Designing a minibinder against a tyrosine recombinase

A protein surface that mixes positive charge with exposed oily patches poses a double problem. A binder has to cover the nonpolar side chains while finding partners for any charged groups it pulls out of water. Our site, on a tyrosine-type recombinase/integrase from Pseudomonadota, is such a surface, with arginines and lysines spread among aromatic residues and loops. All structures here are computed, and every verdict on binding comes from a prediction rather than a measurement.

The target sequence is: MRRFLRFLHWANLNDLDLARFVPRTPCYRLAHLPRQLGWEDIRKAIDAIDPATPTGSRDRAILLLLATTGIRNKELRSLVLEDIRWRDAQVRIRRTKARRDRSVPLTQEAGKALADYVLRARPDCRSRRVFLVHLPPVRPIDGSTNISRIVRSALQRAGIVLNGPIGAHLIRHSLATHLVNRRRPINEIADLLGHRSIDTTAIYVKVAVSQLAEVALPFPGDA

The starting binder, 64 residues long, is: GEEERIKLAEAVLNMFAQDYTQHFFQFIYDLEDGDDPEEAFRDYQKDVRDLDEELKAFLEAFNA

Backbone model:
């Protein structure tokens, strides 16, 4: 709330017509309430993706990465192939300006899905970005809309109907809620999701890999 | 038929409505995560402009 009020103050000082930027859908009032998916529903959405197609292989890797790491839409789109630390079972999440890089665990299942995409389904491209638009011209996914539509489409295929906004943040919030409900320390959750403490992120990720894998263990084959 | 074409257009327009709503709430979430308000708003403005262009292209194709 306070940060939204700061935005309103900034917008007023800059004479912005805010009415043009507010959605007009009458049902979005529930969108301010925290929305979450049960872990079973996330699993259903992932399992409903057909991994045999190049787009399905990509979307499965995206969903698994979002569900196991909670990275932001922008962070997902910004991943380059060099950020995947296969040997260390980690993914480097690059930040700009006031935030430092962090590393998050790469689970066995997410790692396999990512490898399947990169090695077998990802089209040739000069860009080093992991996730691409496959319809020519082949190019990085640069739009936040693309990720939101991928998440929404996966939920729809699984028969999961939700009111309110659907996108990467829904998956991230659901992961955070799941970890809180599993009574994980709040500072460990903040480190995973990239809140504030940089100095503990690198050390924490190495020490907590098994703990974070246990919390994410609803996926078969994590053993 | 024309009825099926109109139903498809309605489904696509509902998808755009969901996209606009999602962009607004992504902006709110960015502010809550501690992003710079000016940068977060400019990202939101870009998402809206890109979506406006996509919607315009759809309406032109539908009305052609």
């Amino acid at each position: 709330m306070r940060r939204f009020l700061r935005f309103l103050h900034w917008a007023n000082l800059n004479d912005l017509d805010l009415a043009r930027f507010v959605p007009r859908t009458p049902c979005y009032r529930l969108a301010h309430l925290p929305r979450q998916l049960g872990w079973e529903d996330i699993r259903k959405a992932i399992d409903a993706i057909d991994p045999a197609t190049p787009t399905g292989s990509r979307d499965r890797a995206i969903l698994l990465l979002l569900a196991t790491t909670g990275i932001r839409n922008k962070e997902l789109r910004s991943l380059v192939l060099e950020d995947i630390r296969w040997r260390d079972a980690q993914v480097r999440i690059r930040r700009t300006k006031a935030r430092r890089d962090r590393s998050v665990p790469l689970t066995q299942e997410a790692g396999k899905a990512l490898a399947d995409y990169v090695l077998r389904a990802r089209p040739d491209c000069r860009s080093r970005r992991v996730f691409l638009v496959h319809l020519p011209p082949v190019r990085p996914i640069d739009g936040s809309t693309n990720i939101s539509r991928i998440v929404r489409s996966a939920l729809q295929r699984a028969g999961i109907v939700l009111n309110g906004p659907i996108g990467a943040h829904l998956i991230r919030h659901s992961l955070a809620t799941h970890l809180v409900n599993r009574r994980r320390p709040i500072n460990e959750i903040a480190d995973l999701l990239g809140h504030r403490s940089i100095d503990t992120t690198a050390i924490y990720v190495k020490v907590a890999v098994s703990q974070l894998a246990e919390v994410a263990l609803p996926f078969p084959g994590d053993a | 038929g024309e009825e099926e074409r109109i139903k498809l257009a309605e489904a696509v327009l509902n998808m755009f409505a969901q996209d606009y709503t999602q962009h607004f709430f992504q902006f709110i979430y960015d502010l809550e995560d501690g992003d710079d308000p000016e940068e977060a708003f400019r990202d939101y403005q870009k998402d809206v402009r890109d979506l406006d262009e996509e919607l315009k292209a759809f309406l032109e194709a539908f009305n052609a």

The binder meets the target through two helices and the loop between them. Each variant makes a replacement in the incumbent, meaning the best binder so far, and is compared with it.

What H23→A does to predicted binding is strengthen it. In the binder's first helix, H23 rests against target S144 and T145 and hydrogen-bonds to both, whereas alanine only grazes T145. The binder shifts, and its Q22, F24 and Q26 settle against target I166, F4 and N73, while some other contacts lapse. The ring may have been obstructing a better fit despite its hydrogen bonds. This variant becomes the incumbent.

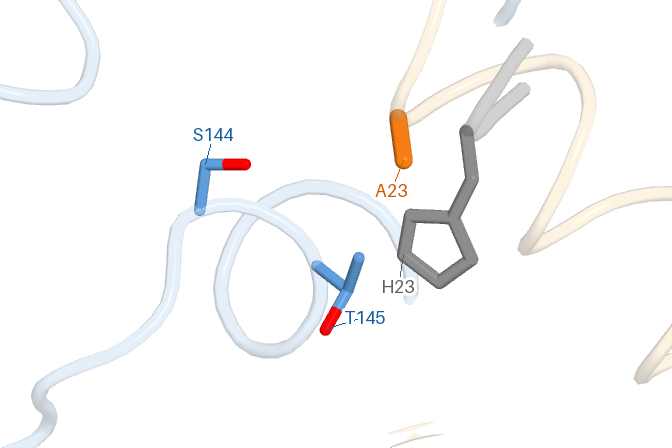
H23→A beside target S144 and T145, with the old side chain in gray, the new one in orange and target residues in blue. Throughout, dashed lines are the polar contacts of just the one model drawn; the description keeps to bonds found in a majority of the models.

With G34→E, modelled engagement of the target wanes. The glycine, in the binder's loop, only brushes target R99 and R196, while glutamate forms salt bridges with target R3 and R196. These look favorable, so the contacts do not explain the loss. The incumbent stays.

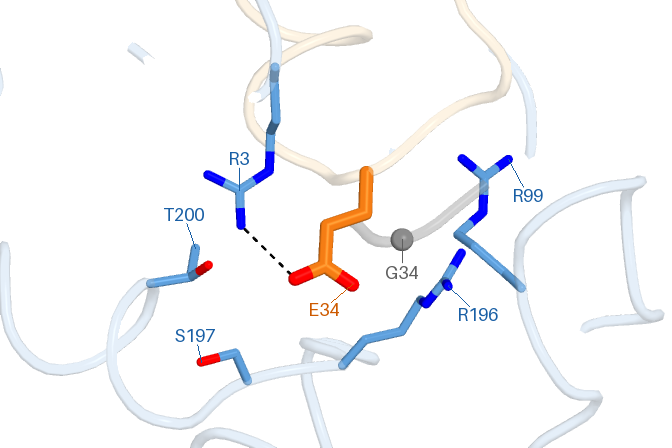
G34→E with target R3, R99, R196, S197 and T200.

The Q22→D variant is predicted to be a stronger binder than the incumbent. Glutamine, in the first helix, lies against target S148, P165 and I166. Aspartate keeps S148 and I166, hydrogen-bonds to the I166 backbone and takes over a salt bridge to target R152 from binder D19. A short acid probably suits this spot because it can reach both the backbone and the arginine. The replacement is kept.

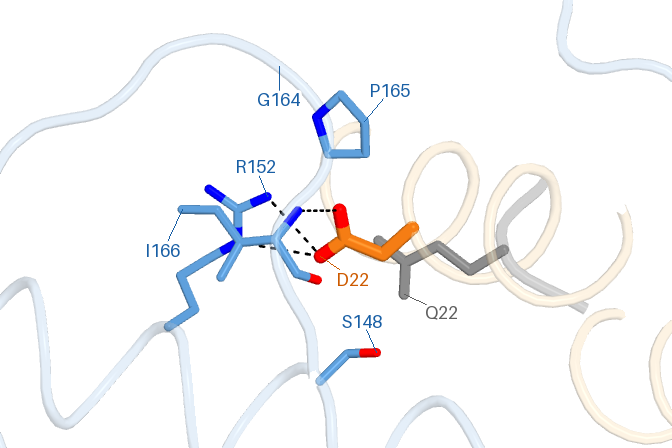
Q22→D with target S148, R152, P165 and I166.

Set against the incumbent, D33→N is judged far worse in predicted binding. At the end of the binder's first helix, D33 lies against target R72 and forms a salt bridge with it. Asparagine has nearly the same shape but no charge, and the variant cannot be placed reliably on the target. The charge is probably what matters, though the uncertain structure cannot confirm this. D33 stays.

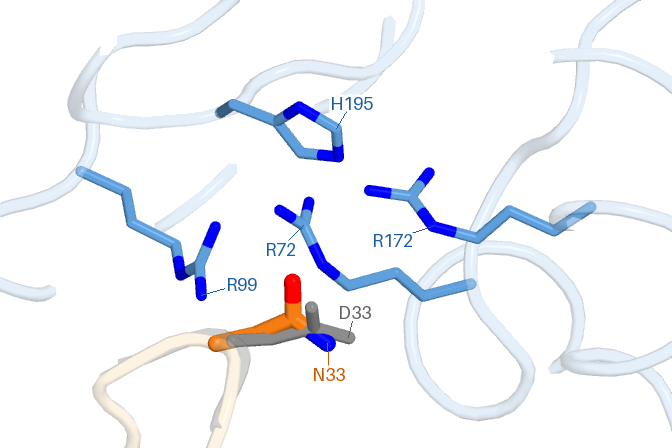
D33→N, laid onto the earlier design's pose, with target R72, R99, R172 and H195.

T21→I leaves predicted binding about as it is. Threonine, in the first helix, touches target C27, but isoleucine finds no lasting partner and the binder shifts. The threonine contact appears dispensable, and the extra nonpolar bulk brings no evident benefit. The incumbent is unchanged.

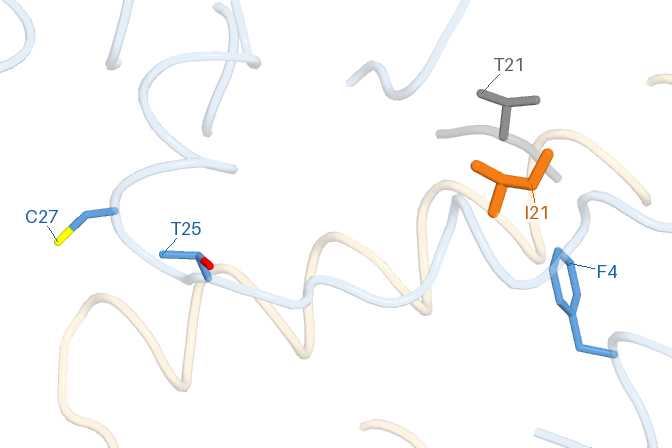
T21→I with target F4, T25 and C27.

Computed engagement of the target intensifies with A17→K. Neither side chain makes steady contact with the target from this first-helix position. The binder does move, bringing its F24 and F27 against target F4 and its Y29 against target H173. The benefit seems indirect, and the contacts do not reveal how lysine causes it. K17 is carried forward.

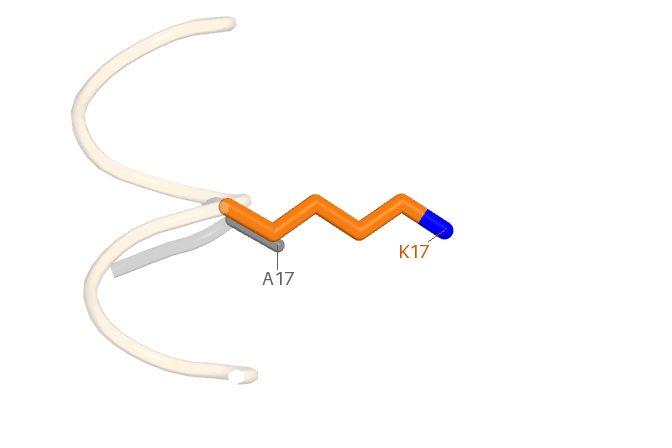
A17→K, with no target residue close enough to be drawn.

The K46→E variant is expected to bind more weakly than the incumbent. Lysine, in the binder's second helix, forms a salt bridge with target D142. Glutamate has no steady partner, and binder F25 also loses target C27 and A31. Although the site is basic overall, the local partner here is an acid, which probably repels the new side chain. K46 is retained.

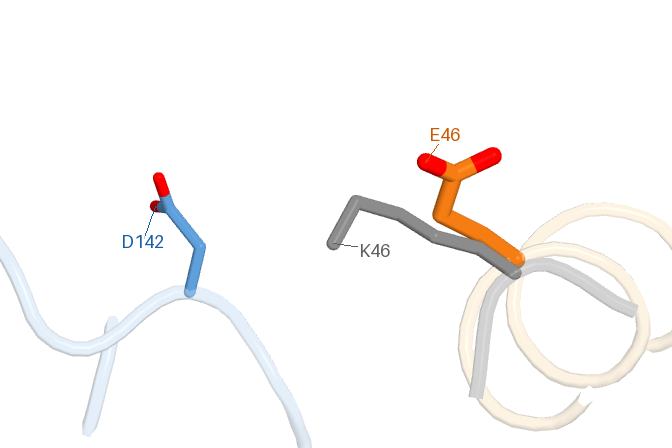
K46→E with target D142.

G34→E, now on an incumbent carrying Q22→D + A17→K, is judged better in predicted binding. Where glycine skims target R3, R99 and R196, glutamate lies against target H195, R196 and T200, hydrogen-bonding to the T200 side chain and the backbone of R196 and S197. Binder D33 also gains a hydrogen bond to target H195.

The same replacement lost earlier, when it formed salt bridges instead. The intervening changes may have positioned the binder's loop so that the carboxylate can reach backbone NH groups, which hold it in a more defined geometry than flexible arginines do. This variant becomes the incumbent.

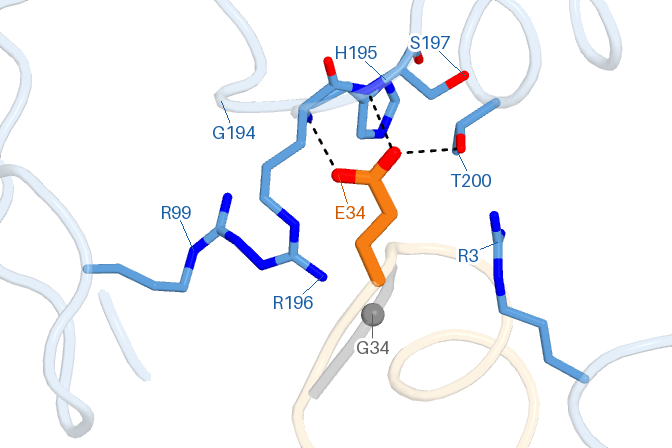
G34→E with target H195, R196, S197 and T200.

The predicted effect of E38→M is to weaken binding. Glutamate, in the second helix, rests on target W10. Methionine keeps that contact and reaches target L16, but binder F41 loses L16, and binder E32 loses a hydrogen bond to the backbone of target F4. The new nonpolar contact may simply displace an existing one. The replacement is dropped.

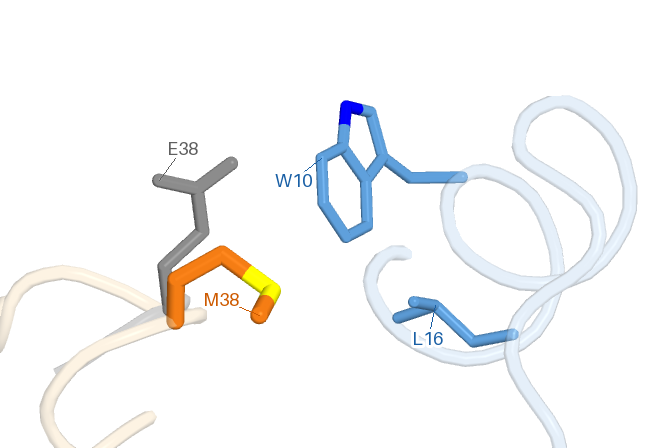
E38→M with target W10 and L16.

Predicted engagement falls with D47→E. From the second helix, aspartate hydrogen-bonds to both the side chain and backbone of target S144. The longer glutamate keeps the backbone bond but moves its side-chain partnership to target T145, and binder E32 and E34 lose some contacts. Since the charge is unchanged, reach is the likely problem. D47 stays.

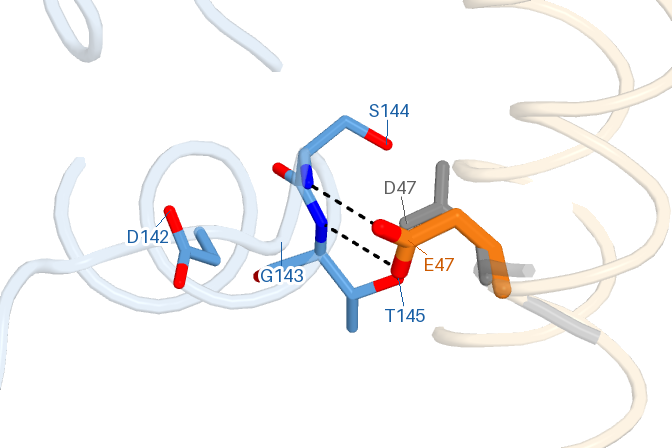
D47→E with target G143, S144 and T145.

The F24→N variant is modelled as a far weaker binder than the incumbent. Phenylalanine, in the first helix, nestles against target F4, P23 and Y28, while asparagine only grazes target R24. The binder shifts, and its neighboring F25 and F27 lose contacts too. A small polar amide presumably cannot stand in for a ring on this oily patch. F24 is retained.

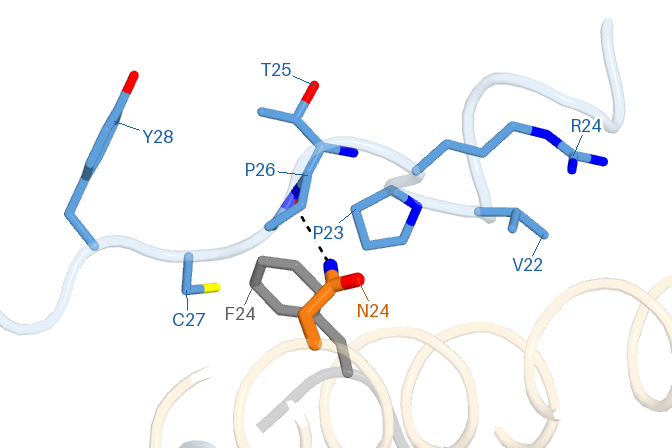
F24→N with target P23, R24 and Y28.

Compared with the incumbent, D19→F is rated worse in predicted binding. Both side chains lie against target R149 from the first helix, but only aspartate forms a salt bridge, and binder D22, F41 and D47 each lose some packing. Aromatic rings can pair well with arginine, yet the charge seems worth more here. D19 stays.

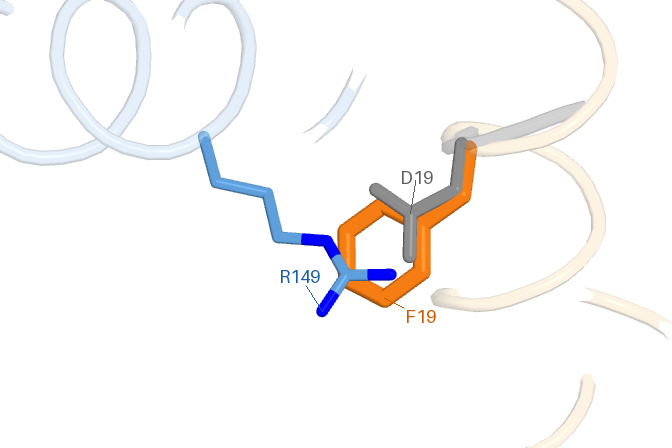
D19→F with target R149.

What F41→M does to computed binding is weaken it. Phenylalanine reaches from the second helix into a cluster of target F7, L16, L18 and F21. Methionine holds no steady contact, the binder moves, and its E32 loses hydrogen bonds to the backbone of target R2 and R3. Being nonpolar is apparently not enough, and the broad, rigid ring probably supplies the fit. F41 is kept.

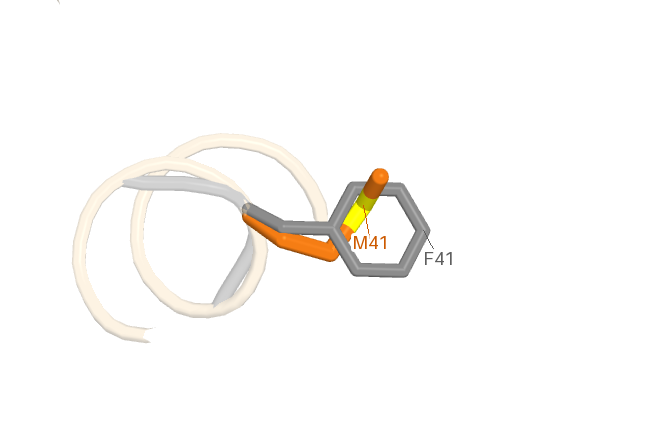
F41→M, with the old binder laid onto the new pose and no target residue close enough to be drawn.

Modelled engagement wanes with E34→D. The shorter acid in the binder's loop still touches target R196 and hydrogen-bonds to T200, but loses glutamate's bonds to the backbone of R196 and S197. The binder shifts, shedding nonpolar contacts at its F24, F25 and L31. This fits the idea that an acid here pays off only when it reaches that backbone. E34 remains.

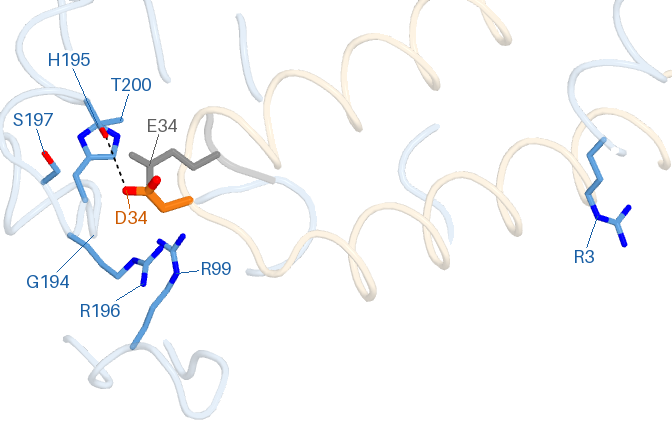
E34→D with target H195, R196, S197 and T200.

The E54→R variant is predicted to be a weaker binder than the incumbent. Glutamate, in the second helix, forms a salt bridge with target R149, and arginine puts a positive charge beside that same residue. Trading attraction for repulsion is the likely cause. E54 stays.

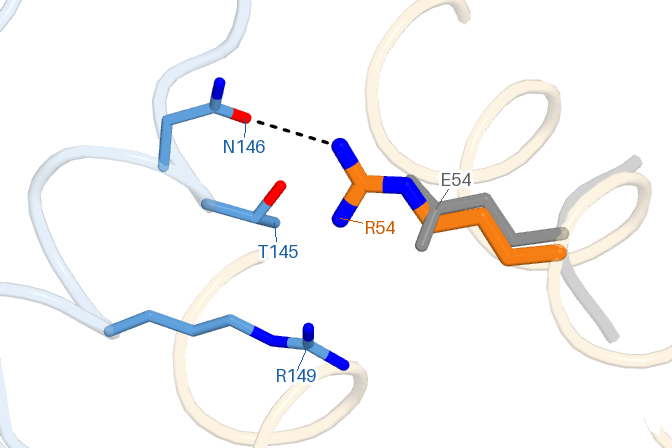
E54→R with target T145, N146 and R149.

Weighed against the incumbent, I28→Y comes out about equivalent in predicted binding. Both side chains meet target F4 from the first helix, and tyrosine also touches target M1 and hydrogen-bonds to its backbone. Binder F27 loses its own contact with F4, so gains and losses may cancel. The incumbent keeps I28.

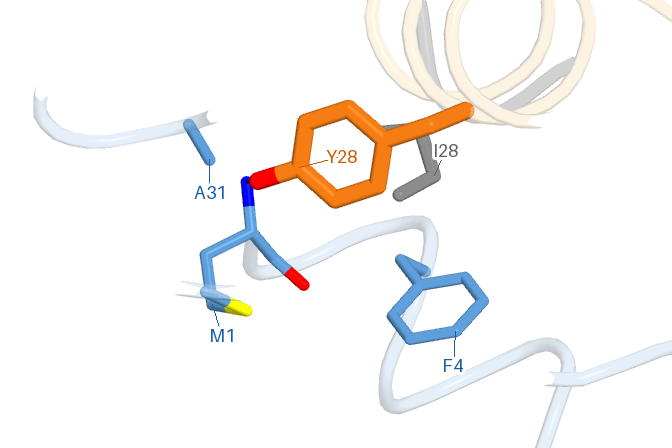
I28→Y with target M1, F4 and A31.

D22→Q, which restores the original residue, greatly weakens predicted binding. Glutamine still touches target S148 and I166 and hydrogen-bonds to the I166 backbone, but the salt bridge to target R152 is gone. Binder D19 picks up that arginine, apparently without making up the loss. The result points to the charge at position 22, and the aspartate stays.

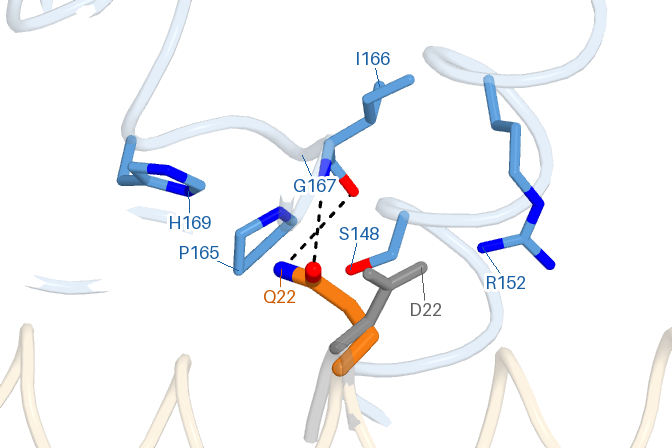
D22→Q with target S148, R152, P165 and I166.

Computed engagement drops sharply with D22→M. Methionine lies against target S148, P165 and I166, but forms neither aspartate's salt bridge nor its backbone hydrogen bond. Binder D19 again pairs with target R152. Both neutral side chains fill the space and both fare much worse, which suggests that filling it cannot substitute for the acid. The incumbent stands.

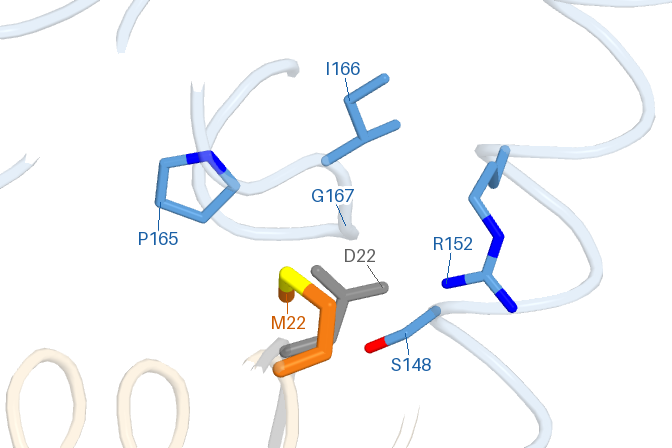
D22→M with target S148, R152, P165 and I166.

The best design overall carries A17→K + Q22→D + H23→A + G34→E. It is predicted to bind far better than the starting binder, and its interface is modelled with confidence.

Its sequence is: GEEERIKLAEAVLNMFKQDYTDAFFQFIYDLEDEDDPEEAFRDYQKDVRDLDEELKAFLEAFNA

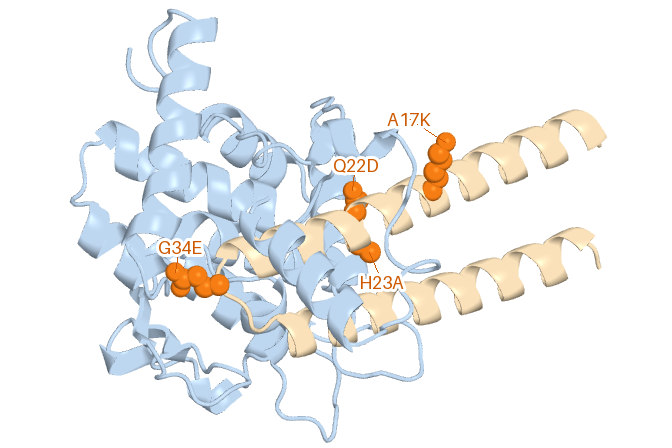
The final complex, with the target in pale blue, the binder in pale orange and side chains that differ from the start as orange spheres.

The predictions favor a binder that combines aromatic anchors with accurately placed acids. The tested anchors are binder F24, against target F4, P23 and Y28, and binder F41, against target F7, L16, L18 and F21. Among the acids, the clearest preferences are for binder D22, between target R152 and the I166 backbone, and binder D33, near target R72 and R172. Binder D19 and E54 add salt bridges to target R149.

Length matters along with charge. The models prefer aspartate at binder position 47, beside target S144, and glutamate at 34, provided the pose lets it reach the backbone of target R196 and S197. They also favor alanine over histidine at binder position 23 and, for unclear reasons, lysine at 17, while 21 and 28 tolerate the replacements tried.

The predictions argue against removing the anchoring rings, neutralizing the key acids, putting methionine at binder position 38, or setting like charges together near target R149 or D142. They also show that a new contact is no guarantee of improvement, because its value depends on how the rest of the binder sits.